# Minibinder variants against a bacterial SiaC family protein

The target is a bacterial SiaC family regulatory phosphoprotein domain-containing protein.

Target sequence: MELLSRVASISSPAVYFDPENGQLTMSGESYPENTFEFYAPIIGWLKAFVAETDFAITLTLELAYLNTGSVKCLMDIFDLLEDAFQEGRQVLIIWRYHKKNSRALETAEEFSEDLMLPFQIEAL

Starting binder sequence: MSRRRRARREIIYFRLAYRFAIDRLDMSPEVQEAARELERFLQEYDESGGDVDFLERNYPEMQRLVEIIERFAP

Co-folded model of the target and the binder:
């Protein structure tokens, strides 16, 4: 399957999902005008990656801002990874936030409360 | 997805929408009122111990409140 790579815009994060090693990254701000159009290919790529490979998955996120539409899409991504984790896949989520960004920290804490997969929250 | 799992996801979403609203310095009166109403729903849900029937009955109104909050976001 192909590399998923997107350059960041003002309103959408950079995405770099490497199918050859399971190192997946998203960084920047996320408030795309059409949330479904932006996230559906990302979710579809992840579904295929989980179904077609057995790599350990590390998803690293440095998201400075999210609108609520993006929050819903991230919940879908996290549920997909949680389901894979519950089926035995090695999964790690790393959430990075800048120390003055308490909103990003609080957002990560809300997401992690309902997940059993390893979820690391790191101050930068 | 089960009713309970969906309810937990939706409540996290509504909590984050509320938190995002109250952090805004430029809240219009319409956004302020929507945030207050959303807070009341969240408080009642918490006091019920996470009553799934309560959440399902009120989901359309809670979603409408989030739409108001987001319509005026920068």
């Amino acid at each position: 399957m192909e590399l998923l790579s997107r350059v960041a815009s003002i309103s959408s994060p950079a995405v770099y999902f490497d199918p050859e090693n399971g190192q997946l990254t998203m960084s920047g701000e996320s408030y795309p005008e059409n949330t479904f159009e932006f996230y559906a290919p990302i979710i579809g790529w992840l579904k295929a990656f989980v179904a077609e490979t057995d790599f350990a998955i590390t998803l690293t996120l440095e998201l400075a801002y999210l609108n609520t539409g993006s929050v819903k899409c991230l919940m879908d991504i996290f549920d997909l990874l949680e389901d894979a984790f519950q089926e035995g896949r090695q999964v790690l989520i790393i959430w990075r936030y800048h120390k003055k960004n308490s909103r990003a920290l609080e957002t990560a804490e809300e997401f992690s409360e309902d997940l059993m997969l390893p979820f690391q929250i790191e101050a930068l | 997805m089960s009713r309970r799992r969906r309810a937990r996801r939706e409540i996290i979403y509504f909590r984050l929408a509320y938190r995002f609203a109250i952090d805004r310095l430029d809240m219009s009166p319409e956004v302020q009122e929507a945030a207050r109403e959303l807070e009341r729903f969240l408080q009642e849900y918490d006091e019920s111990g996470g009553d799934v029937d309560f959440l399902e009955r009120n989901y359309p109104e809670m979603q409408r409140l989030v739409e108001i909050i987001e319509r005026f976001a920068p």

All structures here are predicted, and every statement about binding derives from computed assessments of their interfaces rather than from measurement.

## R19H

The R19H variant ranks lower than the starting design. Arg19, in the binder's first helix, packs against target Glu110 and forms a salt bridge with it. With histidine there, the model cannot place the binder reliably. Histidine is shorter and mostly uncharged at neutral pH, so it probably cannot replace that ion pair.

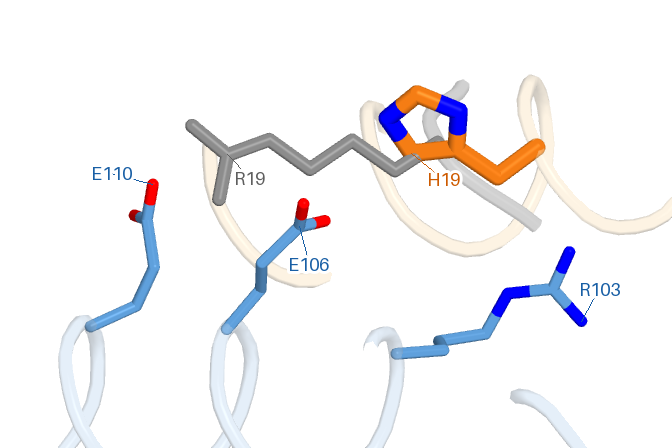
R19H near target Arg103, Glu106 and Glu110, with the old side chain in gray, the new one in orange and target residues in blue. These views use one predicted model apiece and draw its polar contacts as dashes; the text goes by what most predictions agree on, which may be fewer bonds.

## E70R

Predicted affinity falls with E70R. Glu70, in the binder's third helix, rests against target Thr68 and hydrogen bonds to both its side chain and its backbone. The arginine variant has no dependable docked structure. Arginine is longer and its side chain donates hydrogen bonds where glutamate accepts them, which may suit Thr68 poorly.

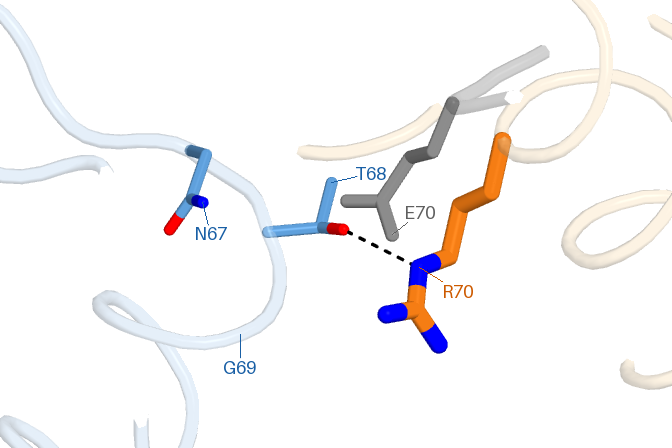
E70R with target Asn67, Thr68 and Gly69.

## R19N

R19N is predicted to weaken binding. The binder gives up the arginine that pairs with target Glu110, and its placement becomes uncertain. Asparagine, like histidine, is polar but lacks arginine's reach and steady positive charge, suggesting that polarity alone is not enough here.

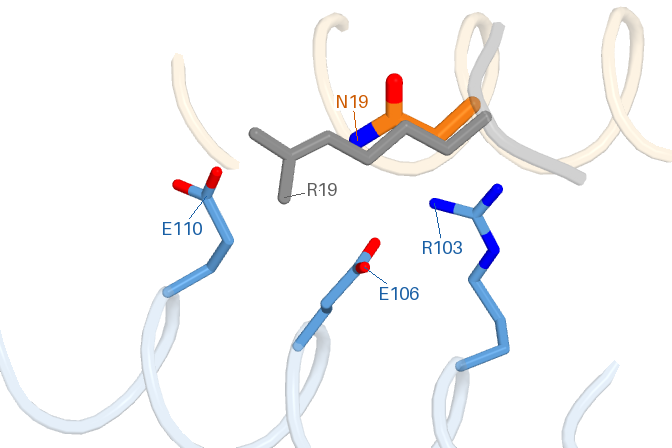
R19N beside target Arg103, Glu106 and Glu110.

## R5E

By the model, the R5E variant is less likely to bind. Arg5, near the start of the binder's first helix, forms salt bridges with target Asp79 and Asp83, whereas Glu5 keeps no consistent contact with the target. The charge reversal removes the attraction to these aspartates and plausibly adds repulsion.

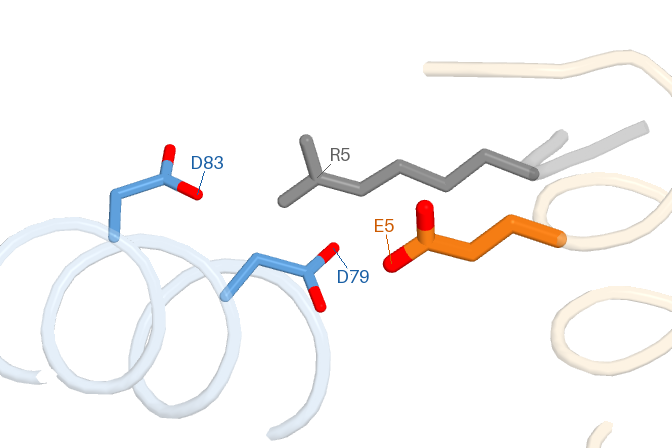
R5E with target Asp79 and Asp83.

## R15Y

The R15Y mutation is predicted to be very harmful. Arg15, in the binder's first helix, only grazes target Glu110, yet the tyrosine variant yields no trustworthy complex. So faint a contact does not explain so large an effect, although a positive charge may be useful near this acidic surface.

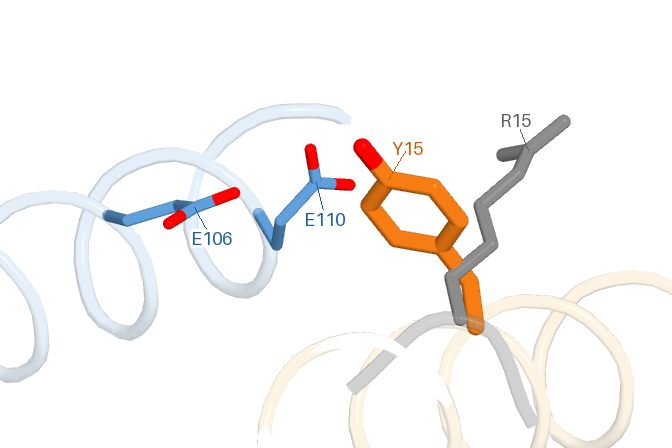
R15Y next to target Glu106 and Glu110.

## E70F

With E70F, predicted affinity drops sharply. Phenylalanine cannot reproduce the side-chain hydrogen bonds from binder Glu70 to target Thr68, and the model no longer settles on a binding arrangement. Taken with the arginine variant, this suggests that the site disfavors large side chains that cannot accept a hydrogen bond.

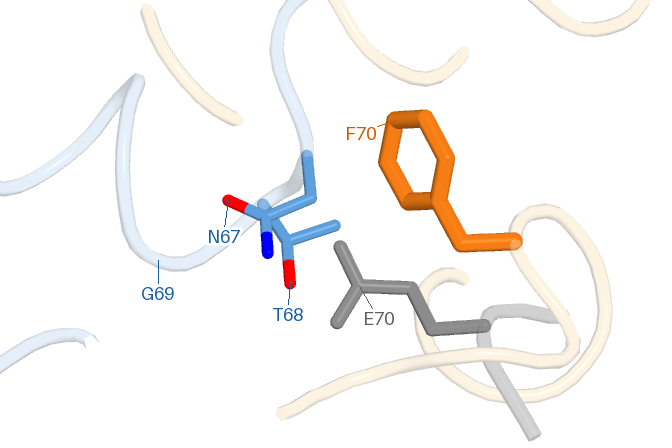
E70F with target Asn67, Thr68 and Gly69.

## E70N

E70N ranks higher than the starting design. Binder Asn70 still packs against target Thr68 and hydrogen bonds to it, although glutamate's bond to the backbone is gone. Elsewhere, binder Ile12 gains packing against target Glu110. A compact, neutral amide may satisfy Thr68 without the cost of partly burying a charge or the bulk of arginine or phenylalanine. This variant becomes the working design.

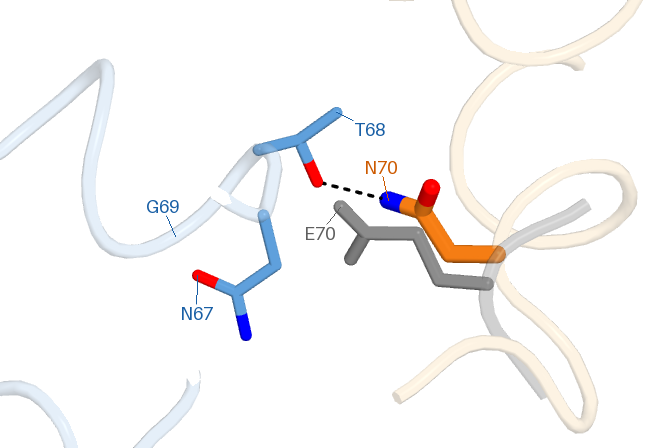
E70N beside target Asn67, Thr68 and Gly69.

## R15W

Added to the working design, R15W makes binding much less likely, according to the model. Binder Arg15 now packs against target Glu110, and substituting tryptophan leaves the complex poorly defined. Both aromatic replacements exchange a flexible, positive side chain for a rigid ring, which seems ill suited to this acidic neighborhood.

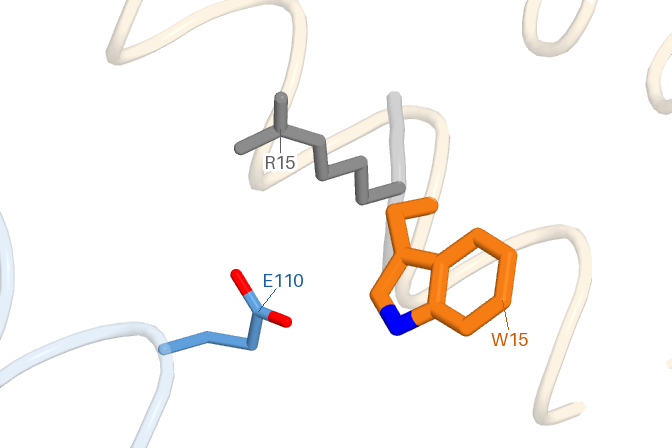
R15W and target Glu110.

## F20V

F20V is predicted to strengthen binding greatly. Phe20, in the binder's first helix, lies against target Thr68, Val71 and Arg103. Val20 keeps Thr68 and otherwise turns to the target's loop residues Tyr65 and Asn67.

The change spreads along the helix: binder Ile12 gains packing with target Glu113, Leu16 with target Met75, and Arg19 with target Glu106. Salt bridges are lost from binder Arg5, Arg9 and Glu10 to target Asp79, Asp76 and Lys72, respectively. The smaller side chain may let the helix seat more snugly, outweighing those losses. The working design now carries E70N and F20V.

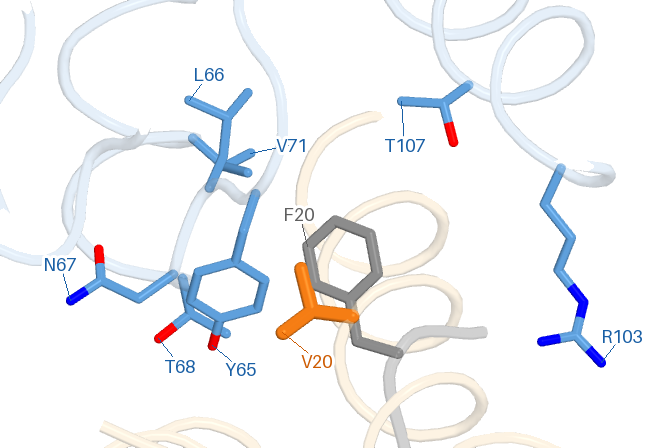
F20V among target Tyr65, Leu66, Asn67, Thr68, Val71, Arg103 and Thr107.

## I12T

The I12T variant ranks far below the working design. Ile12, in the binder's first helix, packs against target Met75, Glu110 and Glu113, while Thr12 reaches only Met75. Salt bridges from binder Arg8 to target Asp114 and from binder Arg19 to target Glu110 also disappear. Binder Arg9 regains its pairing with target Asp76 but approaches the like-charged target Lys72. Threonine is probably too small and polar to fill this site.

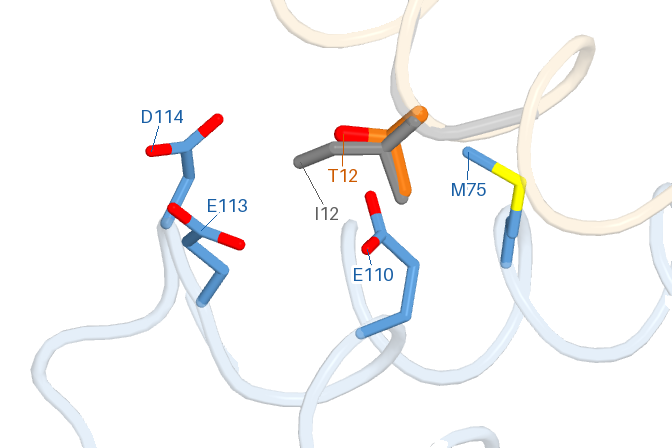
I12T with target Met75, Glu110, Glu113 and Asp114.

## P60A

Predicted affinity falls steeply with P60A. Neither proline nor alanine at this position in the binder's third helix makes lasting contact with the target, so direct contacts offer no explanation. Binder Leu16 loses target Met75 and binder Arg24 loses target Tyr65, while gains include a salt bridge from binder Glu10 to target Lys72. Proline may help set the binder's shape and so position distant side chains.

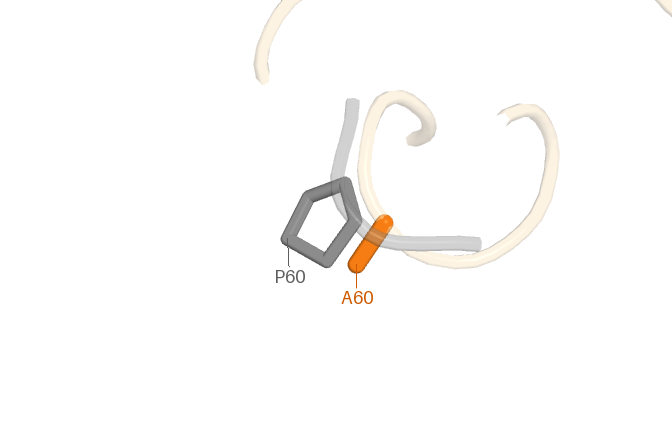
P60A, with no target residue near enough to be drawn.

## R8E

R8E is predicted to be harmful. Arg8, in the binder's first helix, packs against target Asp114 and forms a salt bridge with it, whereas Glu8 hardly meets it. Binder Arg5 switches from target Asp83 to Asp114, and binder Arg24 loses target Tyr65. As at position 5, a negative charge appears unwelcome opposite an aspartate, even when a neighboring arginine takes over the pairing.

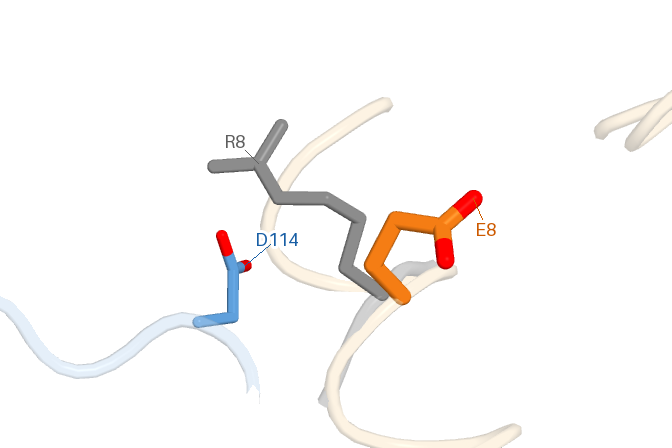
R8E and target Asp114.

## L16M

The model finds the L16M variant much less likely to bind. Leu16, midway along the binder's first helix, nestles among target Val71, Met75, Thr107, Glu110 and Phe111. Met16 retains only Val71 and Thr107, and the binder's Ile12, Arg19 and Val20 also lose some packing. Both side chains are hydrophobic, so the difference is probably one of shape: branched leucine fills the site more fully than slender, flexible methionine.

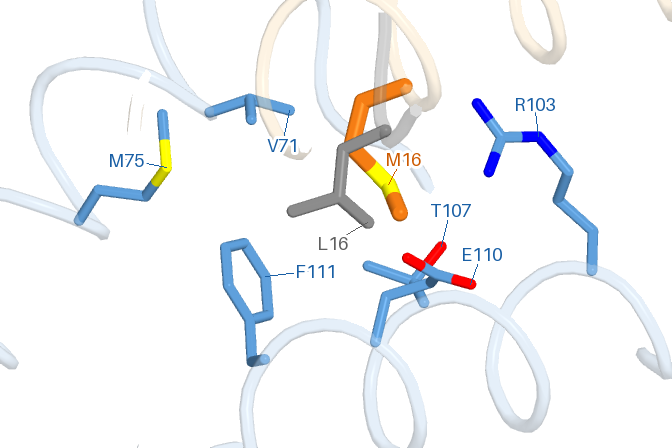
L16M among target Val71, Met75, Arg103, Thr107, Glu110 and Phe111.

## A17G

A17G is predicted to weaken binding severely. Ala17, in the binder's first helix, makes only glancing contact with target Thr68, and the glycine variant cannot be docked with confidence. That contact alone hardly accounts for the outcome. Glycine favors helices much less than alanine and may loosen the segment carrying binder Leu16 and Val20.

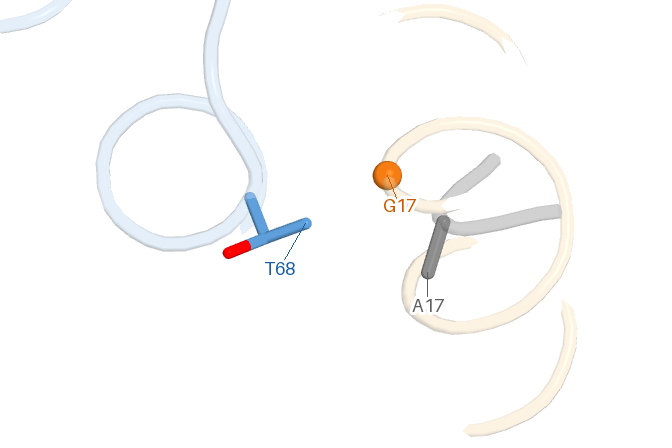
A17G beside target Thr68.

## A73Y

With A73Y, the design ranks much lower. Ala73, in the binder's C-terminal loop, hydrogen bonds through its backbone to target Tyr65, while Tyr73 has no persistent target contact. Binder Leu16 also loses target Met75 and Glu110, and binder Ile12 loses target Glu113. Because the original bond uses the main chain, the mutation may act by shifting the loop.

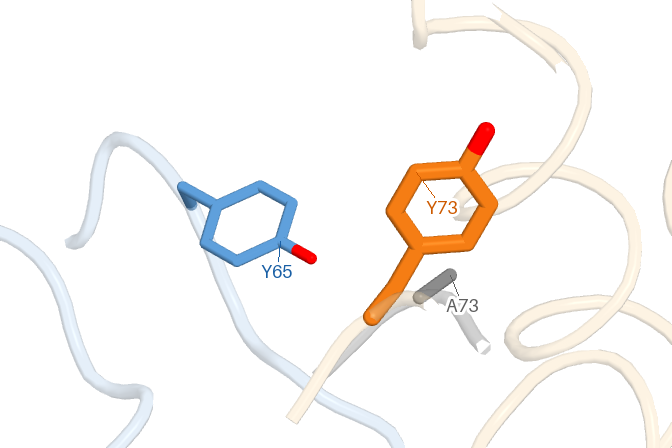
A73Y with target Tyr65.

## A73S

A73S also brings a large fall in predicted affinity. Binder Ser73 lacks the backbone hydrogen bond to target Tyr65, and the binder's Leu16, Arg19 and Ile22 lose packing with target Met75, Glu106 and Arg103, respectively. Since small serine and large tyrosine both disrupt the bond, bulk cannot be the whole reason. Alanine may best support the required backbone conformation.

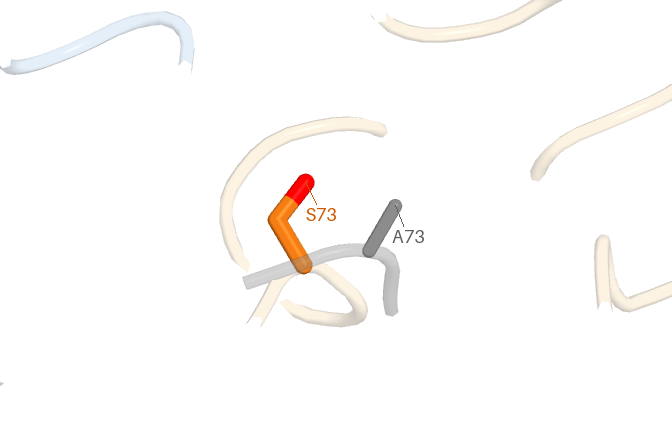
A73S, with no target residue within drawing range.

## Final design

The best design overall combines E70N and F20V. It ranks far higher than the starting design, and its interface is predicted with confidence.

Final binder sequence: MSRRRRARREIIYFRLAYRVAIDRLDMSPEVQEAARELERFLQEYDESGGDVDFLERNYPEMQRLVEIINRFAP

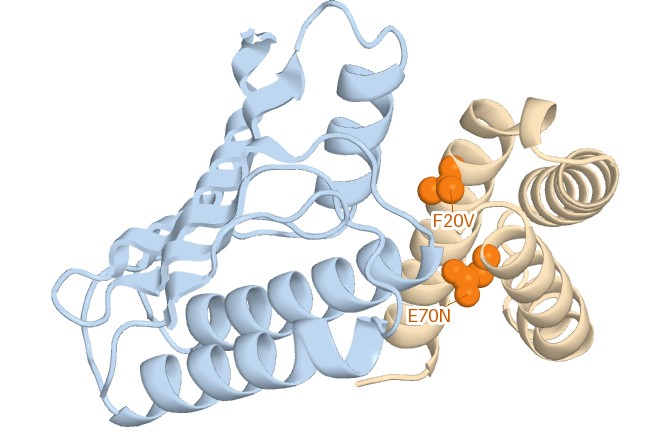
The whole final complex, with the target in pale blue, the binder in pale orange and side chains that differ from the start as orange spheres.

## What this target wants from a binder

The predictions favor a helix with a closely fitted hydrophobic face. Binder Ile12, Tyr13 and Leu16 carry this face, covering a target surface that includes Val71, Met75 and Phe111. Positions 12 and 16 appear to need branched hydrophobic side chains, as threonine at 12 and methionine at 16 both lose packing. At position 20, near target Tyr65, Asn67 and Thr68, compact valine is strongly preferred to phenylalanine.

Around this core, the model favors long, positive side chains facing the target's acidic residues. Binder Arg5 pairs with target Asp83, Arg8 with Asp114, Arg15 with Glu110 and Glu113, and Arg19 with Glu106 and Glu110. Glutamate at 5 or 8, tyrosine or tryptophan at 15, and histidine or asparagine at 19 all lower predicted affinity. More salt bridges are not always better, however, since F20V gives up several.

Opposite target Thr68, the predictions favor a small, neutral hydrogen-bonding residue at binder position 70, with asparagine ahead of glutamate and both ahead of arginine and phenylalanine. Target Tyr65 is engaged by binder Arg24 and the backbone of binder Ala73. Finally, the predictions favor keeping binder Ala17, Pro60 and Ala73, whose side chains touch the target little or not at all but may maintain the shape that presents the interface.